# Antibody mutations at an interface with a TFIIS family protein

The target is a transcription elongation factor (TFIIS) family protein from Camelineae.

Target sequence, possibly a single domain: MAFSDDLPPPPRVNDHVKTRRNRKRRTIKTKQLEELISTATRAAHVARDKGFYIVSPEAIQCVEILRHMRTLPLNARLITKTDGLRVLLFLSKNGNPKIRSESKAVIDHWKSILHTKVH

Starting antibody Fv, numbered sequentially along each chain: VH: QVQLVQSGAEVKKPGSSVKVSCKASGGTFSGYAVHWVRQAPGQGLEWMGIIGIVDGETYYNQRFKGRVTITADESTSTAYMELSSLRSEDTAVYYCARGGDSYSSVTALAVWGQGTLVTVSS VL: DIVMTQTPLSLSVTPGQPASISCRSSQSLSETKKYTYLHWYLQKPGQSPQLLIYEVSNRFSGVPDRFSGSGSGTDFTLKISRVEAEDVGVYYCMQSLQYPRTFGQGTKLEIK

In silico complex, binder last:
């Protein structure tokens, strides 16, 4: 089985910090990102009504997924195709305080990716 | 089987405050949020707000913000709703409610108190 | 706020006949198409509301199988296959997608 999405893209970041070139990790698949978004969203909904602020298993799970999503090797196409910013915007307004803050951090990171245009 | 038992009916004058209690019987509120919902005579249901019993985090329906305060005492398994600056249009039955026990039912209002009639009149 | 609109507002049904109640939301009640945060309640005369159906189609414990729910996105339906006298009351839909939680206006079911 071959995966056509394994192409190493060129560096896109305009900061001049040294980075590891040409070992760019594969972009995750659409379904994988959709599952992360869905799992985080479900955990956030459950956490809100379980009465735990930041220590419920569901709140912790949501925060862990949001932090993970900031580190993923994503491109603008994946972010747009999954409609992920709309879901994160929802969480940034409707999550518990920690979930709201972590959602905003992902939004900022993903907007940076979207502003780094690739033709 | 958990039941939610609310404090008794109250008659209040305009401008005063009311505090309604909601106690878990046959169980606890631990691990749950408590919602408050009111129903004016002959009218529909109106969601007022929610409190997380363990962490005390609240969200209020903005039409009540500034007049409603929801609190909880985890040690007694009791939630409270206080509505201030009462008006005649605040005459209603006030319900507390709790989510279900499963991931699929937790955001639904599965357990309801018996309701507390608050009458606001001169 | 998410507006929930029920139709009809009043329904008069001969015992043994079916009934159908519609609930429409002003926006989708699902973020990822996996979970839909729409619930149904019955308030019998003089009683507190009781949960009938959660997340569109799941019957709550003790609810007879003549009650069923369906729908997706913004359009939802509660059906009673054979109305009985004990089904009299006001039916409400509610969304739990976001705060504030919001209810439909209610549908009063009567026996004729």

All structures here are predicted, and every verdict on binding is computed from them rather than measured.

## VL Y37K

VL Tyr37, in CDR-L1, hydrogen-bonds to target Arg42 and rests against target His45. What happens when lysine takes its place?

The modelled interface deteriorates sharply, and the starting design remains the template for the next mutant. The antibody cannot be placed reliably, so its new contacts are unknown. Lysine probably suffers both from lacking a ring and from bringing positive charge near target Arg42.

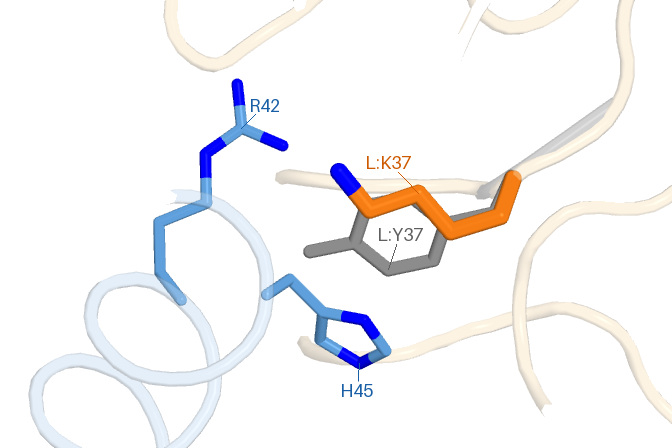
VL Y37K laid onto the template's pose, with the old side chain gray, the new one orange, and target Arg42 and His45 blue. The close-ups each come from a single predicted structure, whose polar contacts are dashed; the text goes by what most predictions agree on, which may be fewer bonds.

## VL R101Y

In CDR-L3, VL Arg101 forms a salt bridge with target Asp49. How does an uncharged tyrosine compare?

This mutant is predicted to bind better and becomes the template. VL Tyr101 hydrogen-bonds to both Arg48 and Asp49 of the target. A neutral polar group may suit this pair of opposite charges better than arginine, which attracts one but repels the other.

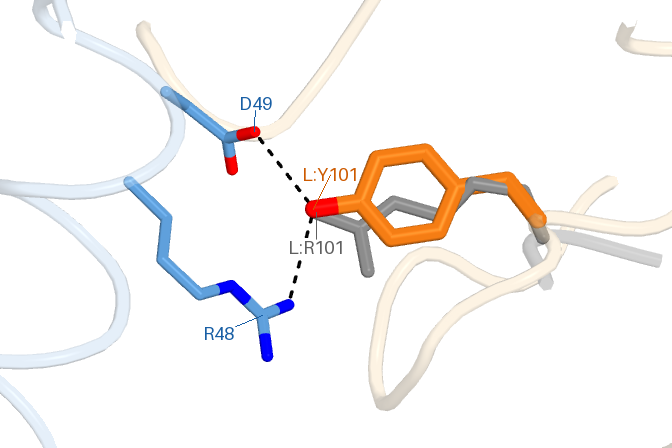
VL R101Y beside target Arg48 and Asp49.

## VL Y37T

Threonine, like tyrosine, carries a hydroxyl. What does it do in place of VL Tyr37, the partner of target Arg42 and His45?

The mutation is predicted to be very harmful and is dropped. No dependable binding pose emerges. Threonine is probably too short to reach these partners, and together with the lysine result this suggests that the position needs tyrosine's ring and reach.

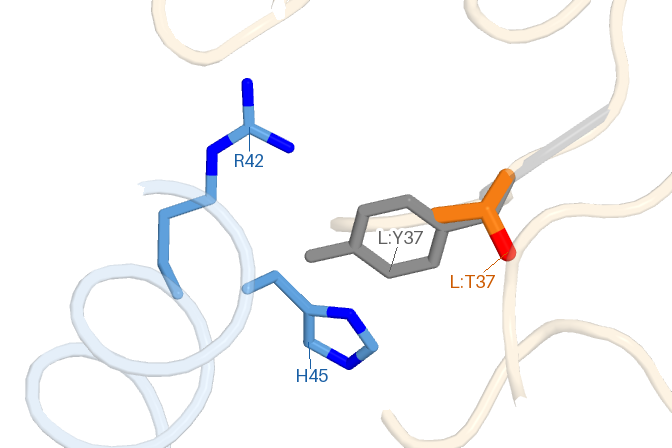
VL Y37T laid onto the template's pose, with target Arg42 and His45.

## VH I50L and G52D

In CDR-H2, VH Ile50 grazes target Arg48 and Asp49, while VH Gly52 grazes target Gly51 and Phe52. What follows when they become leucine and aspartate, respectively?

The modelled interaction gets much weaker, so the template stands. The complex is too uncertain to read contacts from. Aspartate may crowd a spot that suits glycine, or leucine may fit poorly, but their effects cannot be separated.

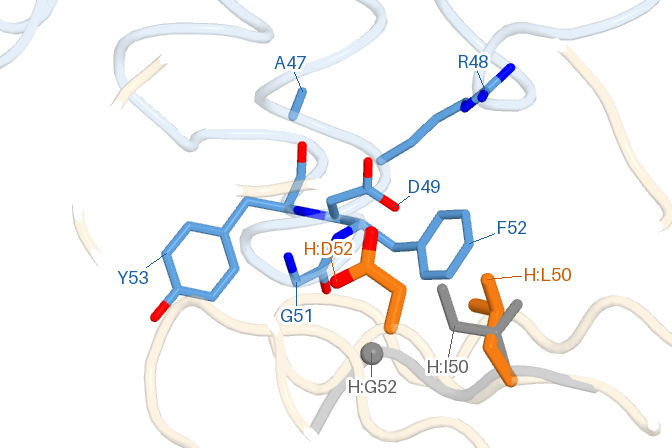
VH I50L and G52D laid onto the template's pose, near target Arg48, Asp49, Gly51 and Phe52.

## VH A33G and VL Y101H

VH Ala33, in CDR-H1, lies against target Asp49, and their backbones share a hydrogen bond. VL Tyr101 hydrogen-bonds to target Arg48 and Asp49. How does the design fare with glycine at the first position and histidine at the second?

The modelled interface improves, and both mutations enter the template. VH Gly33 keeps the backbone bond, whereas VL His101 only brushes target Arg48 and Asp49. Elsewhere, VH Tyr103 gains a hydrogen bond to the backbone of target Ala43, and VH Tyr32 loses its backbone bond to target Lys50. Smaller side chains may let the loops settle differently, though neither mutation can be credited alone.

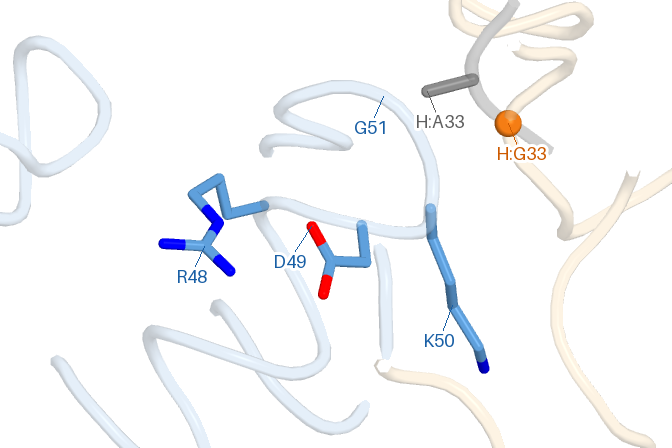
VH A33G with target Arg48, Asp49, Lys50 and Gly51.

## VL Y35D

VL Tyr35, in CDR-L1, leans on target Arg42. What is the effect of putting a negatively charged aspartate there?

The mutant is predicted to bind far worse and is set aside. VL Asp35 still touches target Arg42 and even forms a salt bridge with it, while VL Glu31 loses its hold on target His45. An exposed charge pair may be a poor substitute for a broad ring lying against the arginine.

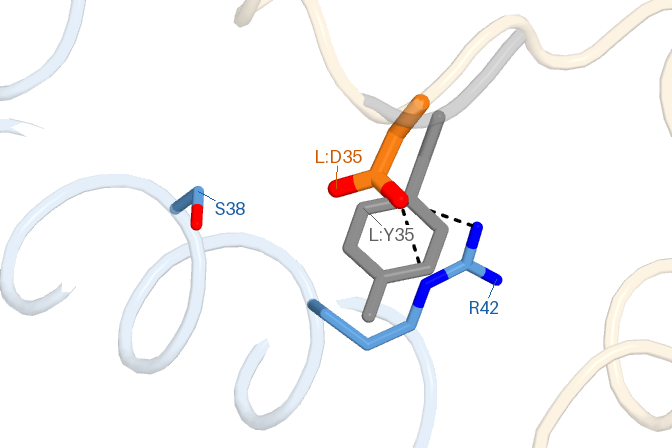
VL Y35D beside target Ser38 and Arg42.

## VH G31Y and I50D

VH Gly31, in CDR-H1, just reaches target Lys50, and VH Ile50 now sits against target Asp49. What comes of changing the glycine to tyrosine and the isoleucine to aspartate?

The pair is predicted to be highly harmful and is not kept. No trustworthy pose is found. Repulsion between VH Asp50 and target Asp49 is plausible, as is crowding by the tyrosine. Both mutants that replace VH Ile50 fare badly, but each carries a second mutation.

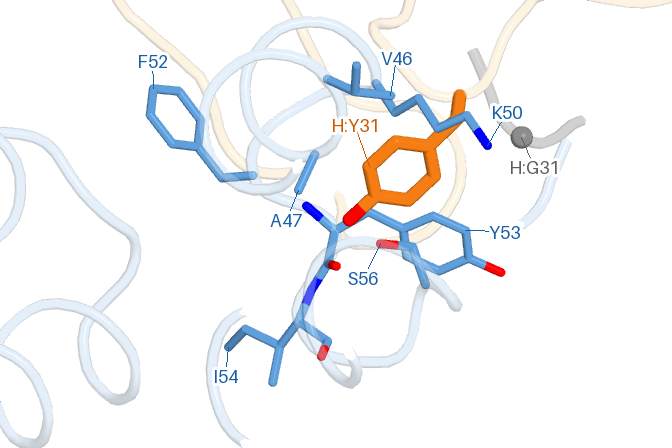
VH G31Y laid onto the template's pose, near target Lys50, Phe52 and Tyr53.

## VL E55D and Y99K

VL Glu55, in CDR-L2, makes a salt bridge with target Arg42. VL Tyr99, in CDR-L3, contacts target Arg48 and Phe52 and hydrogen-bonds to the target's Asp49 and Arg48 backbone. How do aspartate at 55 and lysine at 99 perform?

The modelled interaction gets weaker, leaving the template unchanged. VL Asp55 has no lasting target contact, and VL Lys99 merely skims target Asn94. The shorter acid probably cannot reach target Arg42, and lysine may be repelled by target Arg48. Either or both could account for the decline.

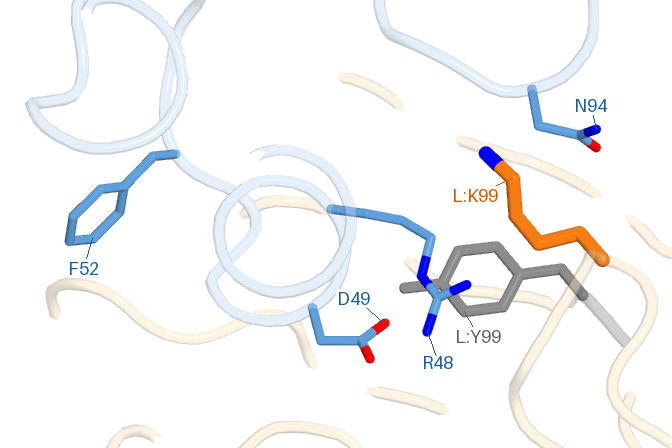
VL Y99K with target Arg48, Asp49, Phe52 and Asn94.

## VH Y32H

VH Tyr32, in CDR-H1, now makes only glancing contact with target Asp49 and Lys50. What does a histidine do here?

The swap is predicted to be harmless but brings no clear gain, so the template keeps tyrosine. Histidine touches the same residues just as lightly, suggesting that this side chain contributes little.

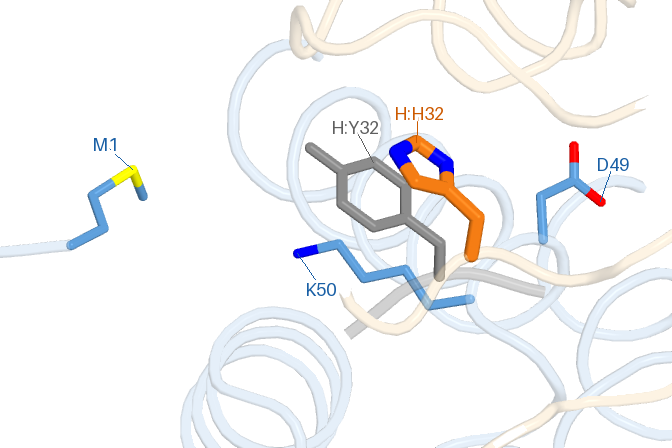
VH Y32H near target Asp49 and Lys50.

## VL E31L

VL Glu31, in CDR-L1, lies against target Thr41, His45 and Phe90. It hydrogen-bonds to that histidine and, through its own backbone, to target Arg86. How does leucine compare?

With leucine the modelled interaction gets stronger, and this mutant becomes the template. VL Leu31 keeps the backbone bond and nestles among target Thr41, Val87 and Phe90. This largely nonpolar patch probably prefers a hydrocarbon to a charged group that must shed water. Nearby, VL Thr32 and Tyr37 gain hydrogen bonds to target Ser38 and His45, respectively.

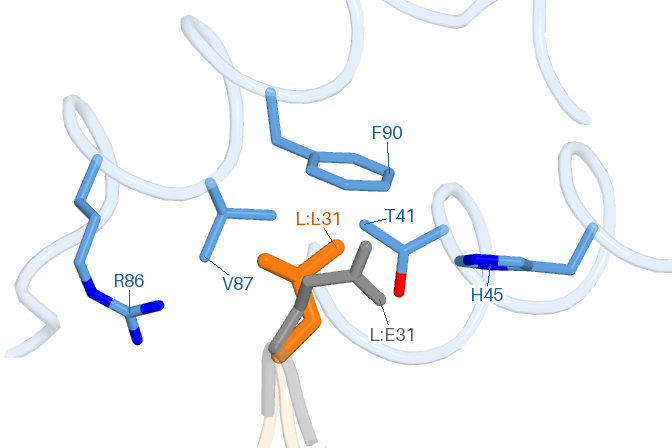
VL E31L among target Thr41, His45, Arg86, Val87 and Phe90.

## VL L31Q

VL Leu31 touches target Thr41, Val87 and Phe90. What if it becomes glutamine, which is polar but uncharged?

The modelled interface deteriorates, and leucine stays. VL Gln31 keeps the backbone bond to target Arg86 and adds another hydrogen bond to it, but both it and VL Thr32 lose contact with target Val87. Since glutamate and glutamine both trail leucine, nonpolar packing seems to matter beyond simply removing a charge.

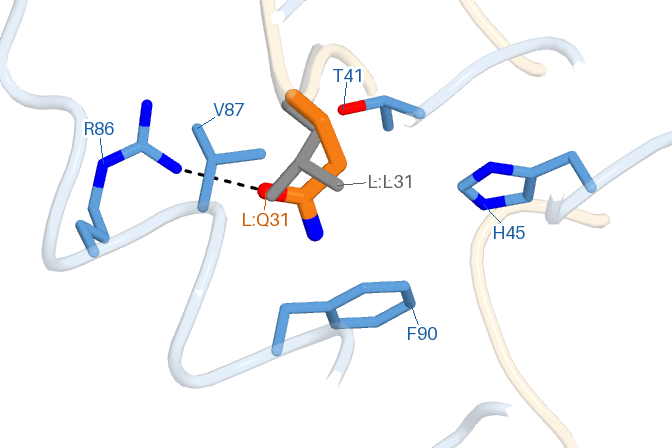
VL L31Q with target Thr41, His45, Arg86, Val87 and Phe90.

## VH T107H

In CDR-H3, VH Thr107 rests on target His45. What results from installing a larger histidine?

The mutant is predicted to bind about equally well and is not carried forward. VH His107 hydrogen-bonds to target Arg42 and Asp49 and contacts target His45 and Val46. However, VH Val106 loses contact with target Val46, and VL Tyr99 loses its bond to target Asp49, so gains and losses may cancel.

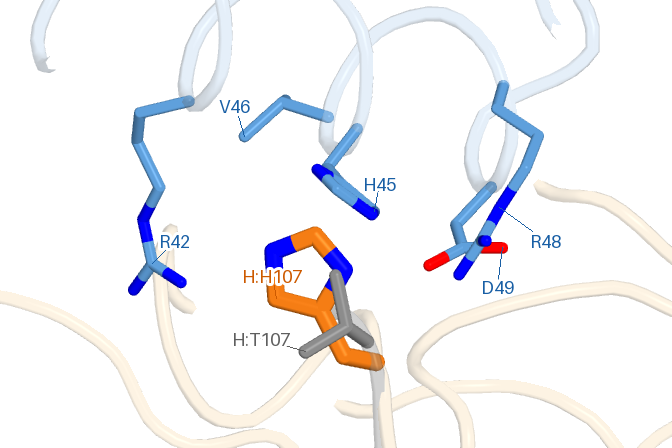
VH T107H near target Arg42, His45, Val46 and Asp49.

## VH S104G and VL Y99L

VH Ser104, in CDR-H3, lightly touches target Arg42. VL Tyr99 lies along target Arg48, hydrogen-bonding to its backbone and to target Asp49. What happens with glycine at 104 and leucine at 99?

The modelled interface holds roughly steady, and the template is retained. The backbone of VH Gly104 hydrogen-bonds to target Arg42, while VL Leu99 stays against target Arg48 without tyrosine's hydrogen bonds. Packing may be what counts at VL position 99, or the glycine may offset a loss there.

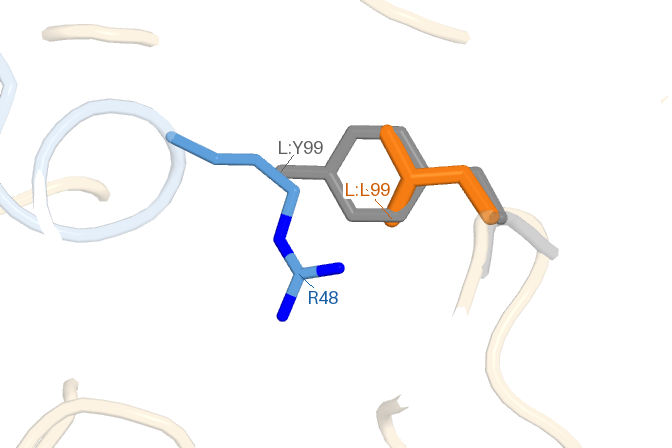
VL Y99L beside target Arg48, with the template laid onto the mutant's pose.

## VH I53V

VH Ile53, in CDR-H2, has no consistent contact with the target. How does the slightly smaller valine fare?

This mutation is predicted to be harmless, with no clear benefit, and is not adopted. Valine also finds no steady partner, which probably explains the indifference.

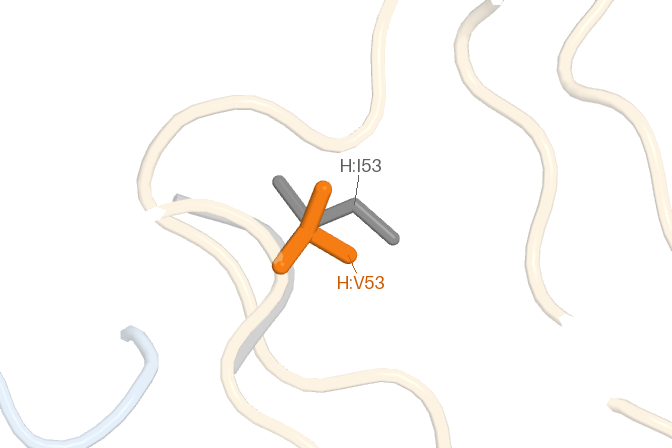
VH I53V, with the template laid onto the mutant's pose and no target residue close enough to draw.

## The resulting design and what the target favors

The best design overall is the VL E31L mutant, which differs from the start by VH A33G, VL E31L and VL R101H. It is predicted to bind far better than the start, with a confidently modelled interface.

Its sequence: VH: QVQLVQSGAEVKKPGSSVKVSCKASGGTFSGYGVHWVRQAPGQGLEWMGIIGIVDGETYYNQRFKGRVTITADESTSTAYMELSSLRSEDTAVYYCARGGDSYSSVTALAVWGQGTLVTVSS VL: DIVMTQTPLSLSVTPGQPASISCRSSQSLSLTKKYTYLHWYLQKPGQSPQLLIYEVSNRFSGVPDRFSGSGSGTDFTLKISRVEAEDVGVYYCMQSLQYPHTFGQGTKLEIK

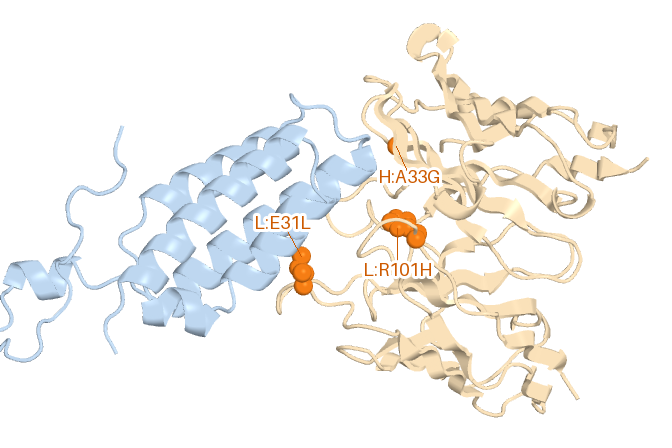
The whole final complex, with the target pale blue, the antibody pale orange and side chains that differ from the start as orange spheres.

The predictions favor a binder that grips the target's helices largely through VL. Target Arg42 and His45 are best served by the aromatic rings of VL Tyr35 and Tyr37, probably helped by the long acidic side chain of VL Glu55. The target patch of Thr41, Val87 and Phe90 favors a nonpolar residue such as leucine at VL position 31.

Around target Arg48 and Asp49, the models prefer a neutral polar ring to arginine at VL position 101, and do best with VL His101 paired with VH Gly33. VL position 99 appears to need a side chain that can lie against target Arg48.

The predictions argue against replacing the CDR-L1 tyrosines with short or charged residues. Less certainly, because those mutations come in pairs, they disfavor lysine at VL position 99 and changes to VH Gly31, Ile50 and Gly52. An added salt bridge or hydrogen bond does not by itself mean better predicted binding, especially when packing is given up for it.